# Shaping a minibinder against spermidine synthase

Our target is a spermidine synthase from the Thermomonosporaceae, or possibly one domain of it.

Here is its sequence: MARKGRRGPRANLYPIDAGEAELLRDADRDGGWMLLVGGVPQSYVDLSDPTYLDFEYMRLMGDVVDSLGVDGQAFDAVHIGGAGCTLARYIAATRPGSRQVVLEPDAGLVRLVREQLPVKDVPGLRIRVTDGRAGVAALADDADDLVVMDAFAEASMPPDLATREFVVDAARVLRPHGVYLVNVADGFRLPFARRVAATVRSVFRHTLLMGDPGVLRGRRFGNLIVAGSREPLPVDVLRRRAAGGAVRARLLDGGDLAAFSAGAAPLRDGEEIVAPVPPPQVFGKA

We start from this 66-residue minibinder: MARRRFRKALKILREFFPGQPDVEKEFREAFKKYSGSVSFYLFLYKFLKKYQTTMELQFFFALLRE

Modelled complex:
Amino acid sequence: MARKGRRGPRANLYPIDAGEAELLRDADRDGGWMLLVGGVPQSYVDLSDPTYLDFEYMRLMGDVVDSLGVDGQAFDAVHIGGAGCTLARYIAATRPGSRQVVLEPDAGLVRLVREQLPVKDVPGLRIRVTDGRAGVAALADDADDLVVMDAFAEASMPPDLATREFVVDAARVLRPHGVYLVNVADGFRLPFARRVAATVRSVFRHTLLMGDPGVLRGRRFGNLIVAGSREPLPVDVLRRRAAGGAVRARLLDGGDLAAFSAGAAPLRDGEEIVAPVPPPQVFGKA
Amino acid sequence: MARRRFRKALKILREFFPGQPDVEKEFREAFKKYSGSVSFYLFLYKFLKKYQTTMELQFFFALLRE
């Protein structure tokens, strides 16, 4: 009896270490899949068009990556989290020859991604089952162009991946022109985001922050993207893209970012860090 | 069942968008057209992303699973 091979992912519930994940087919896009973890959307992947970025913060991260170096230039990248490998797939498609590793602690989730959202079809991309701290510590000095911190568990950044000590280790892995990119979630007065910005600024000479104006004004809970490098960042290019893009974003750099983080101390190992989660009250209202 | 999930989602939506009856009206109209050929959760995601950041809609889904 011959068995039929499968083509593409199967919509189903899948066990993972953190509980259950679910793949939902997007009928509007032939290769489009939503990954839910614990009933919550965590990643969107278009297997037929890896340059399609659905989540707005993923579009912001893509805009930062697109502004770096020469168009199409291969990047060596380390991704901490980012479950469905959406940004890594984007980079592989827009920067052929890129060598990339994803560090993901949930072995069940990694099995799901390898089997259903196949990584083997993405040139240069590997996934390692490891926590982000140990995974980065095991990486070579001066070996990468990009380090992306996109690790969240139920909308909360792991505290030990937010500290100055971790960011210093990420900087060790980066080449001098390399960029550290972090996805941070916050709302209201943005106390955690100000500390993350202070942390990145304490390690990198050149820094910027991008995000939705509503989040920056304290009207919404959402993602902010912070970038740091030892060499100048392309802030003018990014500011123009933020003004003209489909996802409206505001950029803070230089004195404005210094003012944003003024009075905030860097986050440190051994500190009791409470990363914010969306409050149980209603969001979406200005 | 989709109708039960719709009612639960509608209750949460009223809390997220107080004083915005047009959002509730649009949600009811969208559900009338919902064929059931796609997951209710993807239908809901596509509706909510018109009004919410990714983090806000993730929180909506967290309440829905309760």

The site on the target combines an acidic stretch around Asp26 and Asp28, a nonpolar patch at Val40 and Pro41, and the region from Asp54 to Tyr57. It also takes in a loop bearing Arg220 and Phe221, and a proline-rich tail running through Phe283. The binder meets it mainly with its third and fourth helices.

Every structure and binding effect we discuss is a computed prediction, and none has been measured. We compare each design with the best design so far.

## Phe61→Trp

We begin in the binder's fourth helix, where Phe61 rests against the target's Val40 and Pro41. Tryptophan in its place brings a large predicted loss. The model cannot place this binder with confidence, so we can only guess that the larger ring is too bulky for the patch.

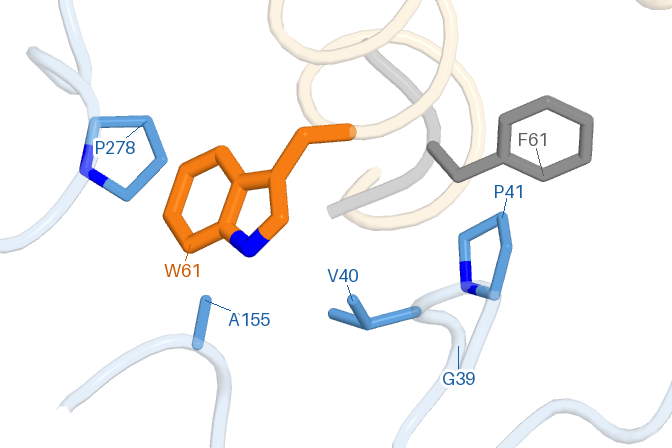
Phe61→Trp near the target's Gly39, Val40 and Pro41, with the old side chain gray, the new one orange and target residues blue. Only one of the repeated predictions is pictured each time, with dashes for its possible hydrogen bonds; the discussion ignores those that don't recur across predictions.

## Tyr51→Trp

Binder Tyr51, in the third helix, hydrogen-bonds through its backbone to the target's Arg220. With tryptophan here, the design is predicted to bind worse. The backbone bond survives, while binder Leu57 loses touch with target Pro41. The effect may be indirect, since the contacts offer no clear cause.

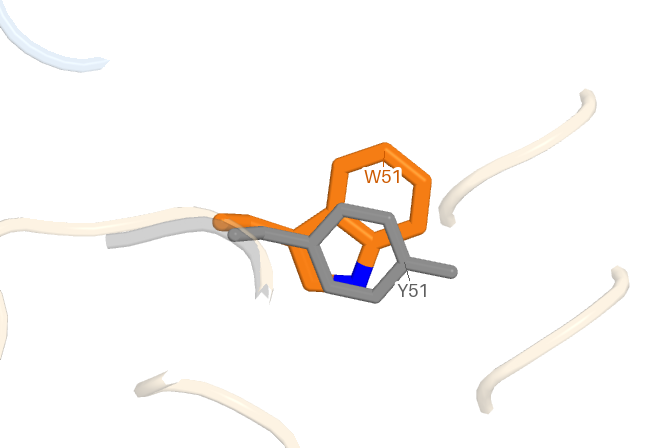
Tyr51→Trp, with no target residue near enough to draw.

## Lys46→Glu

On the same helix, Lys46 forms salt bridges with the target's Asp26 and Asp28. Reverse its charge, and predicted affinity is far lower. No reliable placement emerges, plausibly because the glutamate is repelled by the aspartates that attracted the lysine.

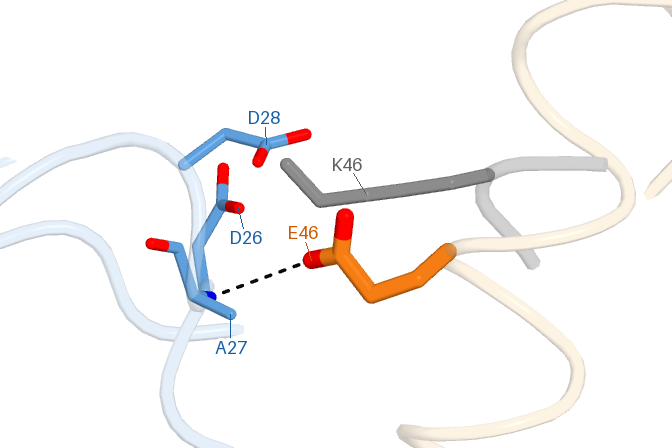
Lys46→Glu beside the target's Asp26, Ala27 and Asp28.

## Phe16→Ala

From the binder's first helix, Phe16 lies against Val282 and Phe283 in the target's tail. The alanine design is much less likely to bind, by the model. Alanine still reaches Phe283 and makes a backbone hydrogen bond with target Gly284, but the Val282 contact goes, as does that between binder Thr54 and target Tyr57. A methyl group probably covers too little of this greasy surface.

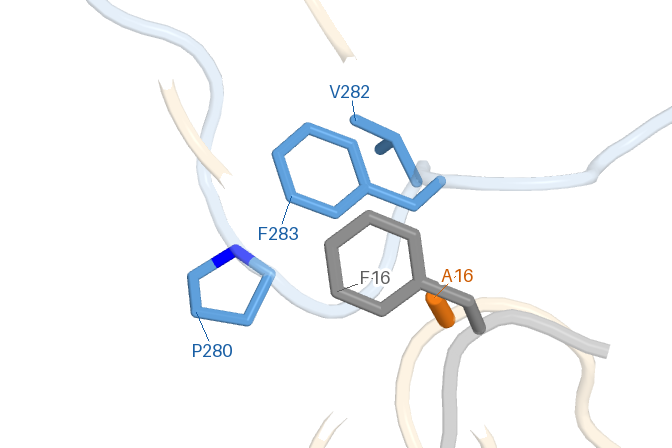
Phe16→Ala with the target's Pro280, Val282 and Phe283.

## Lys49→Glu, Glu56→Val and Phe61→Ser

Now we make three substitutions together. Binder Lys49 pairs with target Asp54, binder Glu56 pairs with Arg220 and touches Phe283, and Phe61 covers Val40 and Pro41. The result is a large predicted loss, with no dependable model of the complex. Giving up salt bridges and a nonpolar contact could each hurt, and we cannot separate their effects.

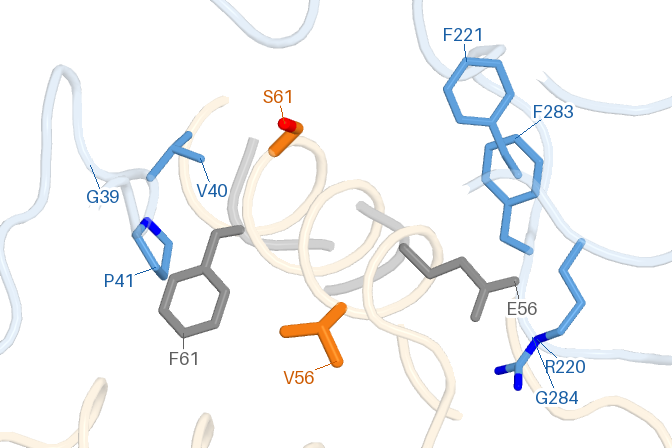
Phe61→Ser and Glu56→Val, laid onto the earlier design's pose, near the target's Val40, Pro41, Arg220 and Phe283.

## Phe61→Leu

Next, leucine alone replaces the binder ring that sits on Val40 and Pro41. This design is predicted to bind far worse. Leucine reaches Pro41 but not Val40, and although new contacts appear elsewhere, binder Tyr45 and Leu57 both leave Pro41. Being hydrophobic seems insufficient here; the shape of the ring probably matters too.

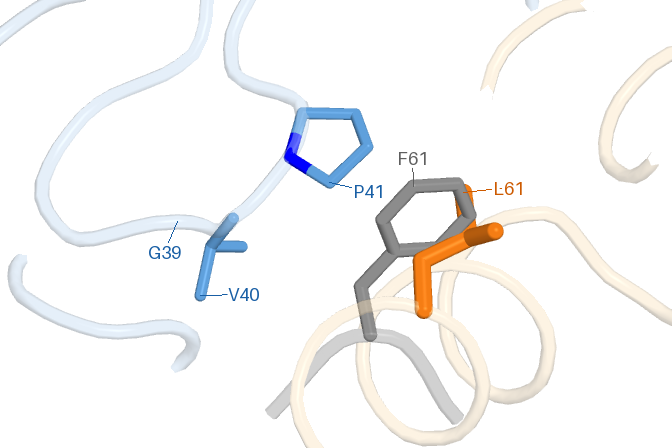
Phe61→Leu beside the target's Gly39, Val40 and Pro41.

## Leu42→Tyr, Gln52→Asn and Glu56→Val

In the binder's third helix, Leu42 contacts the target's Asp26 and Met34. Gln52, in the following loop, only grazes Arg220 and Phe283, while Glu56 holds the salt bridge to Arg220. When all three change, predicted affinity falls sharply, and the model finds no convincing arrangement. Crowding by tyrosine or the missing acid could be responsible, but neither is tested alone here.

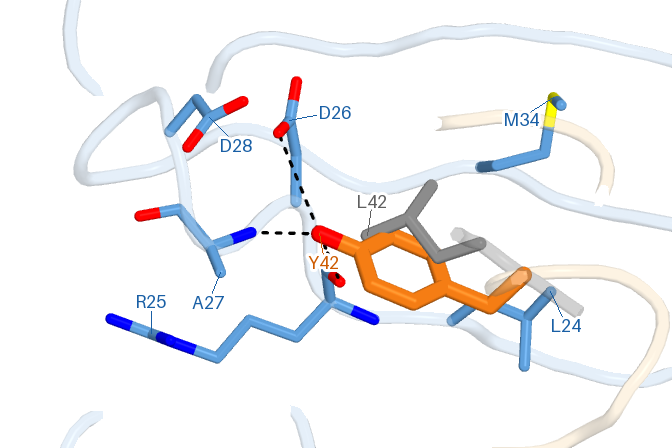
Leu42→Tyr near the target's Leu24, Asp26 and Met34.

## Gln58→Trp, Phe61→Met and Leu63→Ile

These substitutions all fall in the fourth helix. Gln58 touches target Val40 and hydrogen-bonds to the backbone of Pro41, Phe61 lies on that same pair, and Leu63 has no consistent partner. By the model, the combination is much less likely to bind.

Trp58 spreads over Val40, Pro41 and Ala155 without the hydrogen bond, Met61 keeps only Pro41, and Ile63 reaches Phe283. Binder Thr54 also loses its hydrogen bonds to the target's Glu56. The added nonpolar contacts apparently do not repay these losses.

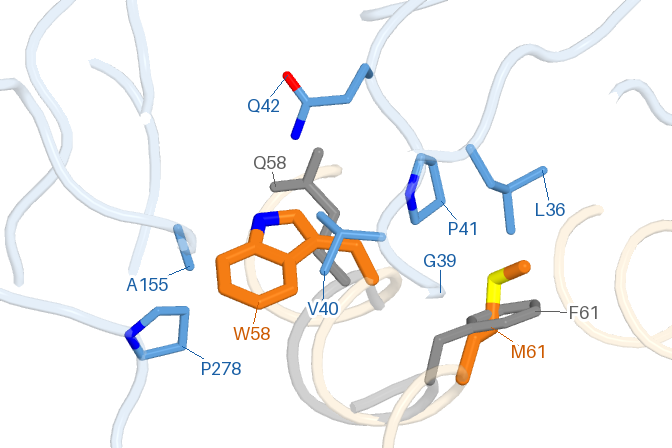
Gln58→Trp and Phe61→Met around the target's Val40, Pro41 and Ala155.

## Glu15→Ile

Back in the first helix, binder Glu15 just brushes the target's Val282. Isoleucine gives a predicted gain, and this becomes the best design so far. The new side chain settles against Val282, which likely suits a branched hydrocarbon better than a charge. Elsewhere, binder Thr53 picks up target Gly222, and binder Met55 trades Ala155 for Asp186. We carry Ile15 forward.

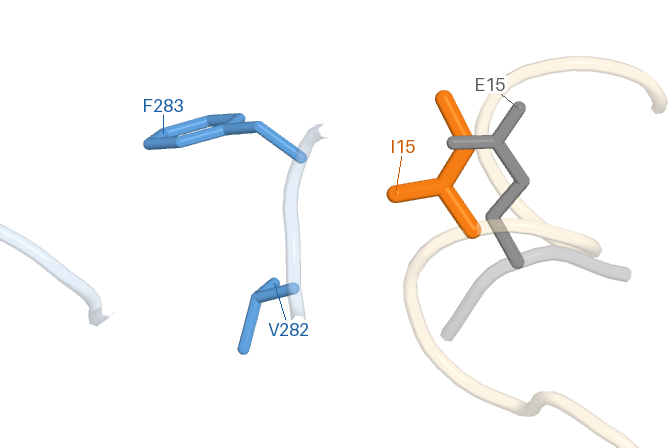
Glu15→Ile beside the target's Val282 and Phe283.

## Lys46→Met

Methionine has roughly the reach of binder Lys46, but lacks the charge that pairs with Asp26 and Asp28. Predicted affinity is much lower. Met46 only skims target Asp26 and Tyr44, and binder Lys49 loses a hydrogen bond to the backbone of Asp54. Together with the glutamate result, this suggests that the positive charge itself is what counts.

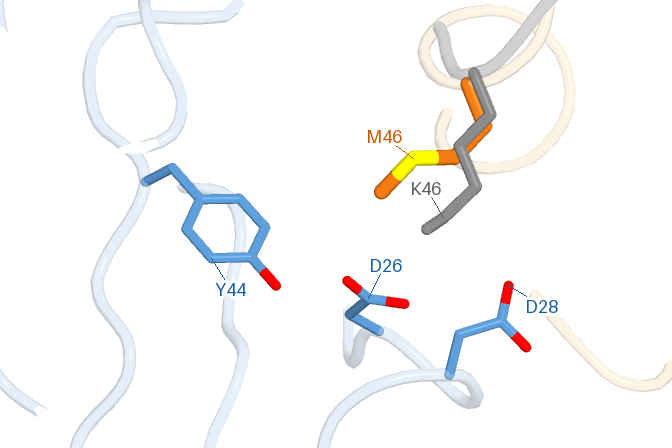
Lys46→Met near the target's Asp26, Asp28 and Tyr44.

## Phe59→Met

In the best design so far, Phe59 of the fourth helix leans on target Pro278. Swapping in methionine leaves predicted binding essentially unchanged. Met59 keeps Pro278 and adds Phe221, so a flexible nonpolar chain seems able to stand in for the ring. We stay with phenylalanine.

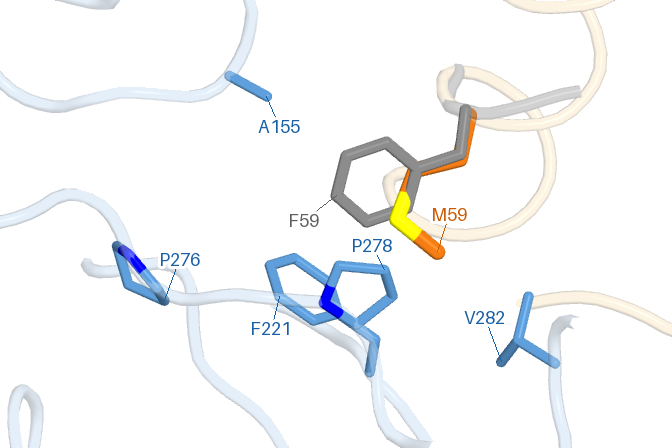
Phe59→Met among the target's Phe221, Pro278 and Val282.

## Tyr51→Trp alongside Ile15

We revisit binder Tyr51, whose backbone bonds to Arg220, now with Ile15 present. Tryptophan again produces a predicted loss. The bond persists, and this time binder Met55 loses target Asp186. The model prefers tyrosine in both settings, for reasons the contacts leave unclear.

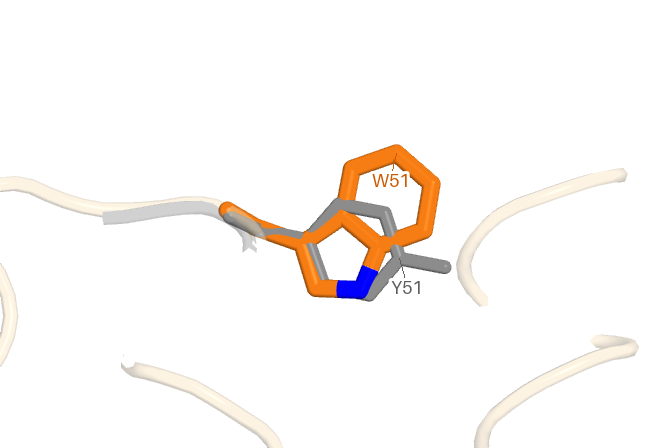
Tyr51→Trp in the Ile15 design, with no target residue within drawing range.

## Phe61→Arg

Here a long, charged side chain replaces binder Phe61 on Val40 and Pro41. The design is predicted to bind much worse. Arg61 finds a salt bridge with target Glu22 and touches Leu36 and Gly39, but it abandons the original patch and the whole binder shifts. Binder Ser39 leaves Leu24, and Tyr45 leaves Pro41. A new salt bridge seems a poor exchange for a well-seated ring.

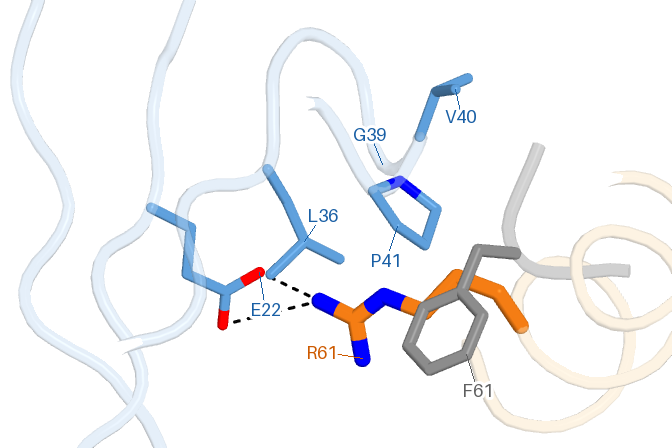
Phe61→Arg with the target's Glu22, Leu36, Gly39, Val40 and Pro41.

## Ile15→Met, Gln58→Asn and Phe59→Met

In the binder, Ile15 touches target Val282, Gln58 engages Val40 and the Pro41 backbone, and Phe59 touches Pro278. Changing them together gives a large predicted loss. Asn58 and Met59 keep those contacts, but Met15 has no stable partner, and binder Tyr45 comes off Pro41. Since Met59 alone is neutral, suspicion falls on the other substitutions or on the combination.

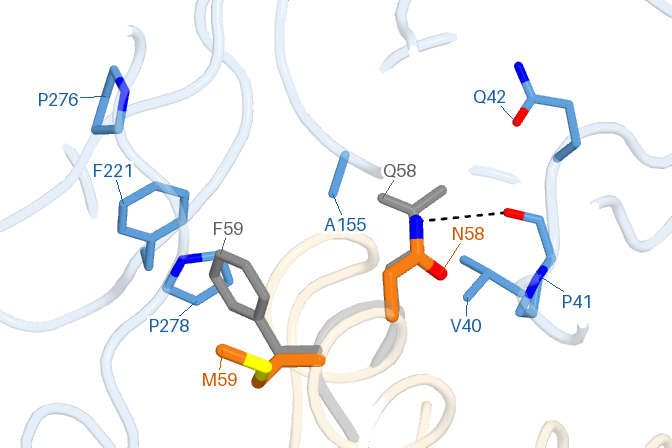
Phe59→Met and Gln58→Asn near the target's Val40, Pro41 and Pro278.

## Glu56→Lys

The binder's Glu56 lies against target Arg220 and Phe221, with a salt bridge to the first and a hydrogen bond to the backbone of the second. Lysine makes binding far less likely, by the model. It retains only a glancing contact with Phe221, and binder Tyr51 loses its bond to Arg220. Like charges probably disturb the grip on this loop, and a need for the acid would also fit both Val56 designs.

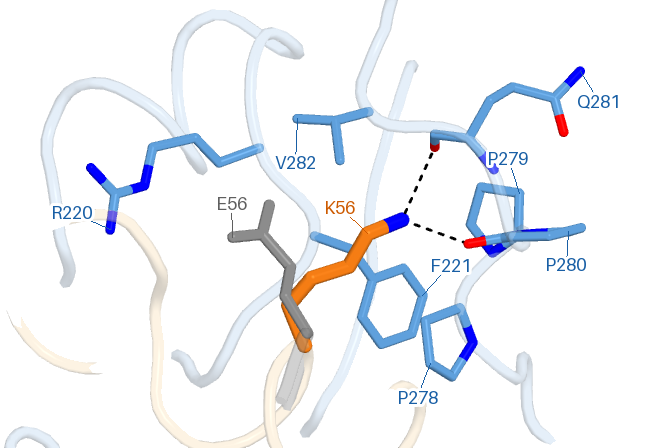
Glu56→Lys beside the target's Arg220 and Phe221.

## Leu42→Met, Met55→Phe and Phe59→Met

At this point binder Leu42 touches target Asp26, and Phe59 touches Pro278. Binder Met55, in the fourth helix, sits among Ala185, Asp186, Phe221 and Gly222. With all three substitutions, predicted affinity is higher, and we have a new best design so far.

Met42 reaches Leu24 as well as Asp26. The binder's new Phe55 keeps Ala185, Phe221 and Gly222 but leaves Asp186, and Met59 spans Pro278 and Phe283. A closer nonpolar fit is a plausible explanation, though no single substitution can take the credit. All three go forward.

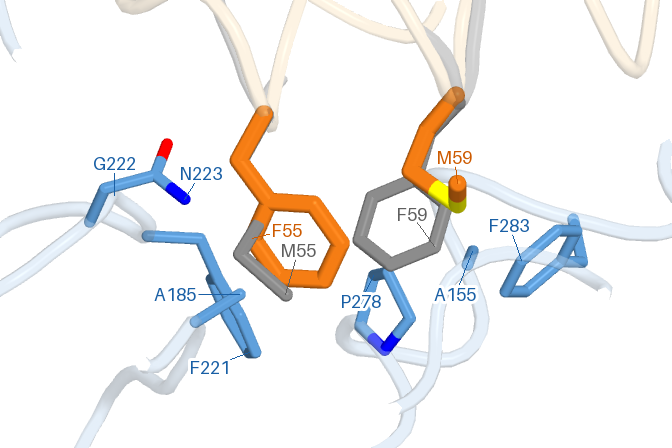
Met55→Phe and Phe59→Met among the target's Ala185, Phe221, Gly222, Pro278 and Phe283.

## Arg3→Leu, Ile12→Leu and Gln52→Met

Binder Arg3 and Ile12, in the first helix, make no lasting target contact, and Gln52 only brushes Arg220. The design is predicted to bind about as well as before. Neither leucine engages the target and Met52 remains marginal, which probably explains the indifference, although binder Phe61 loses Val40. We keep none of these substitutions.

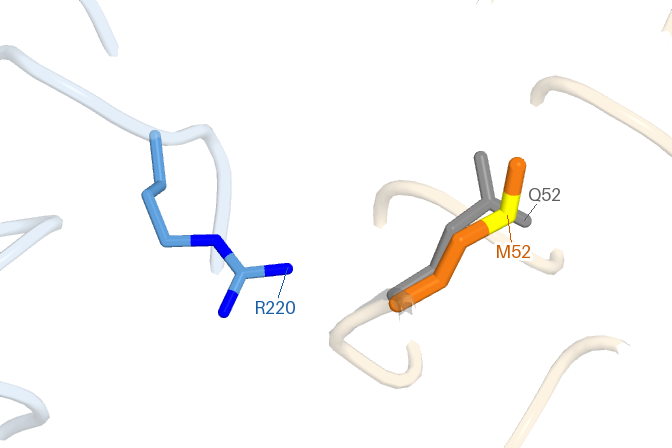
Gln52→Met beside the target's Arg220.

## What this target wants from a binder

The best design overall carries Glu15→Ile, Leu42→Met, Met55→Phe and Phe59→Met. It is predicted to bind far better than the starting design, and the model is confident in its interface.

Here is its sequence: MARRRFRKALKILRIFFPGQPDVEKEFREAFKKYSGSVSFYMFLYKFLKKYQTTFELQMFFALLRE

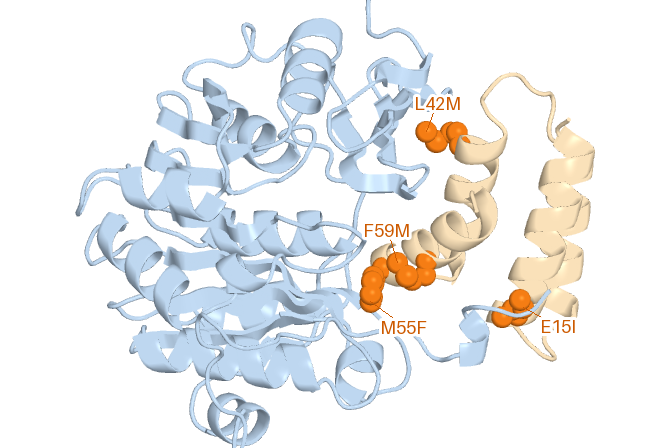
The whole final complex, with the target pale blue, the binder pale orange and the side chains that differ from the start as orange spheres.

The predictions favor complementary charges: binder Lys46 facing the target's Asp26 and Asp28, and binder Glu56 facing Arg220. Lys49 also pairs with target Asp54, while Thr54 and Gln58 hydrogen-bond to target Glu56 and the Pro41 backbone, though none of these is tested alone.

They also favor nonpolar side chains of the right shape. Binder position 61 wants phenylalanine on Val40 and Pro41. Isoleucine at 15 and phenylalanine at 16 are preferred near the target's tail, although neither shows a steady contact in the final model. Met42 by Leu24 and Phe55 by Phe221 are supported as a group with Met59, and position 59 accepts either phenylalanine or methionine.

The predictions argue against removing the charge at binder position 46, reversing it at 46 or 56, trimming Phe16 to alanine, putting tryptophan at 51 or replacing Phe61. On this target, a new contact seldom makes up in the model for disturbing one of those anchors.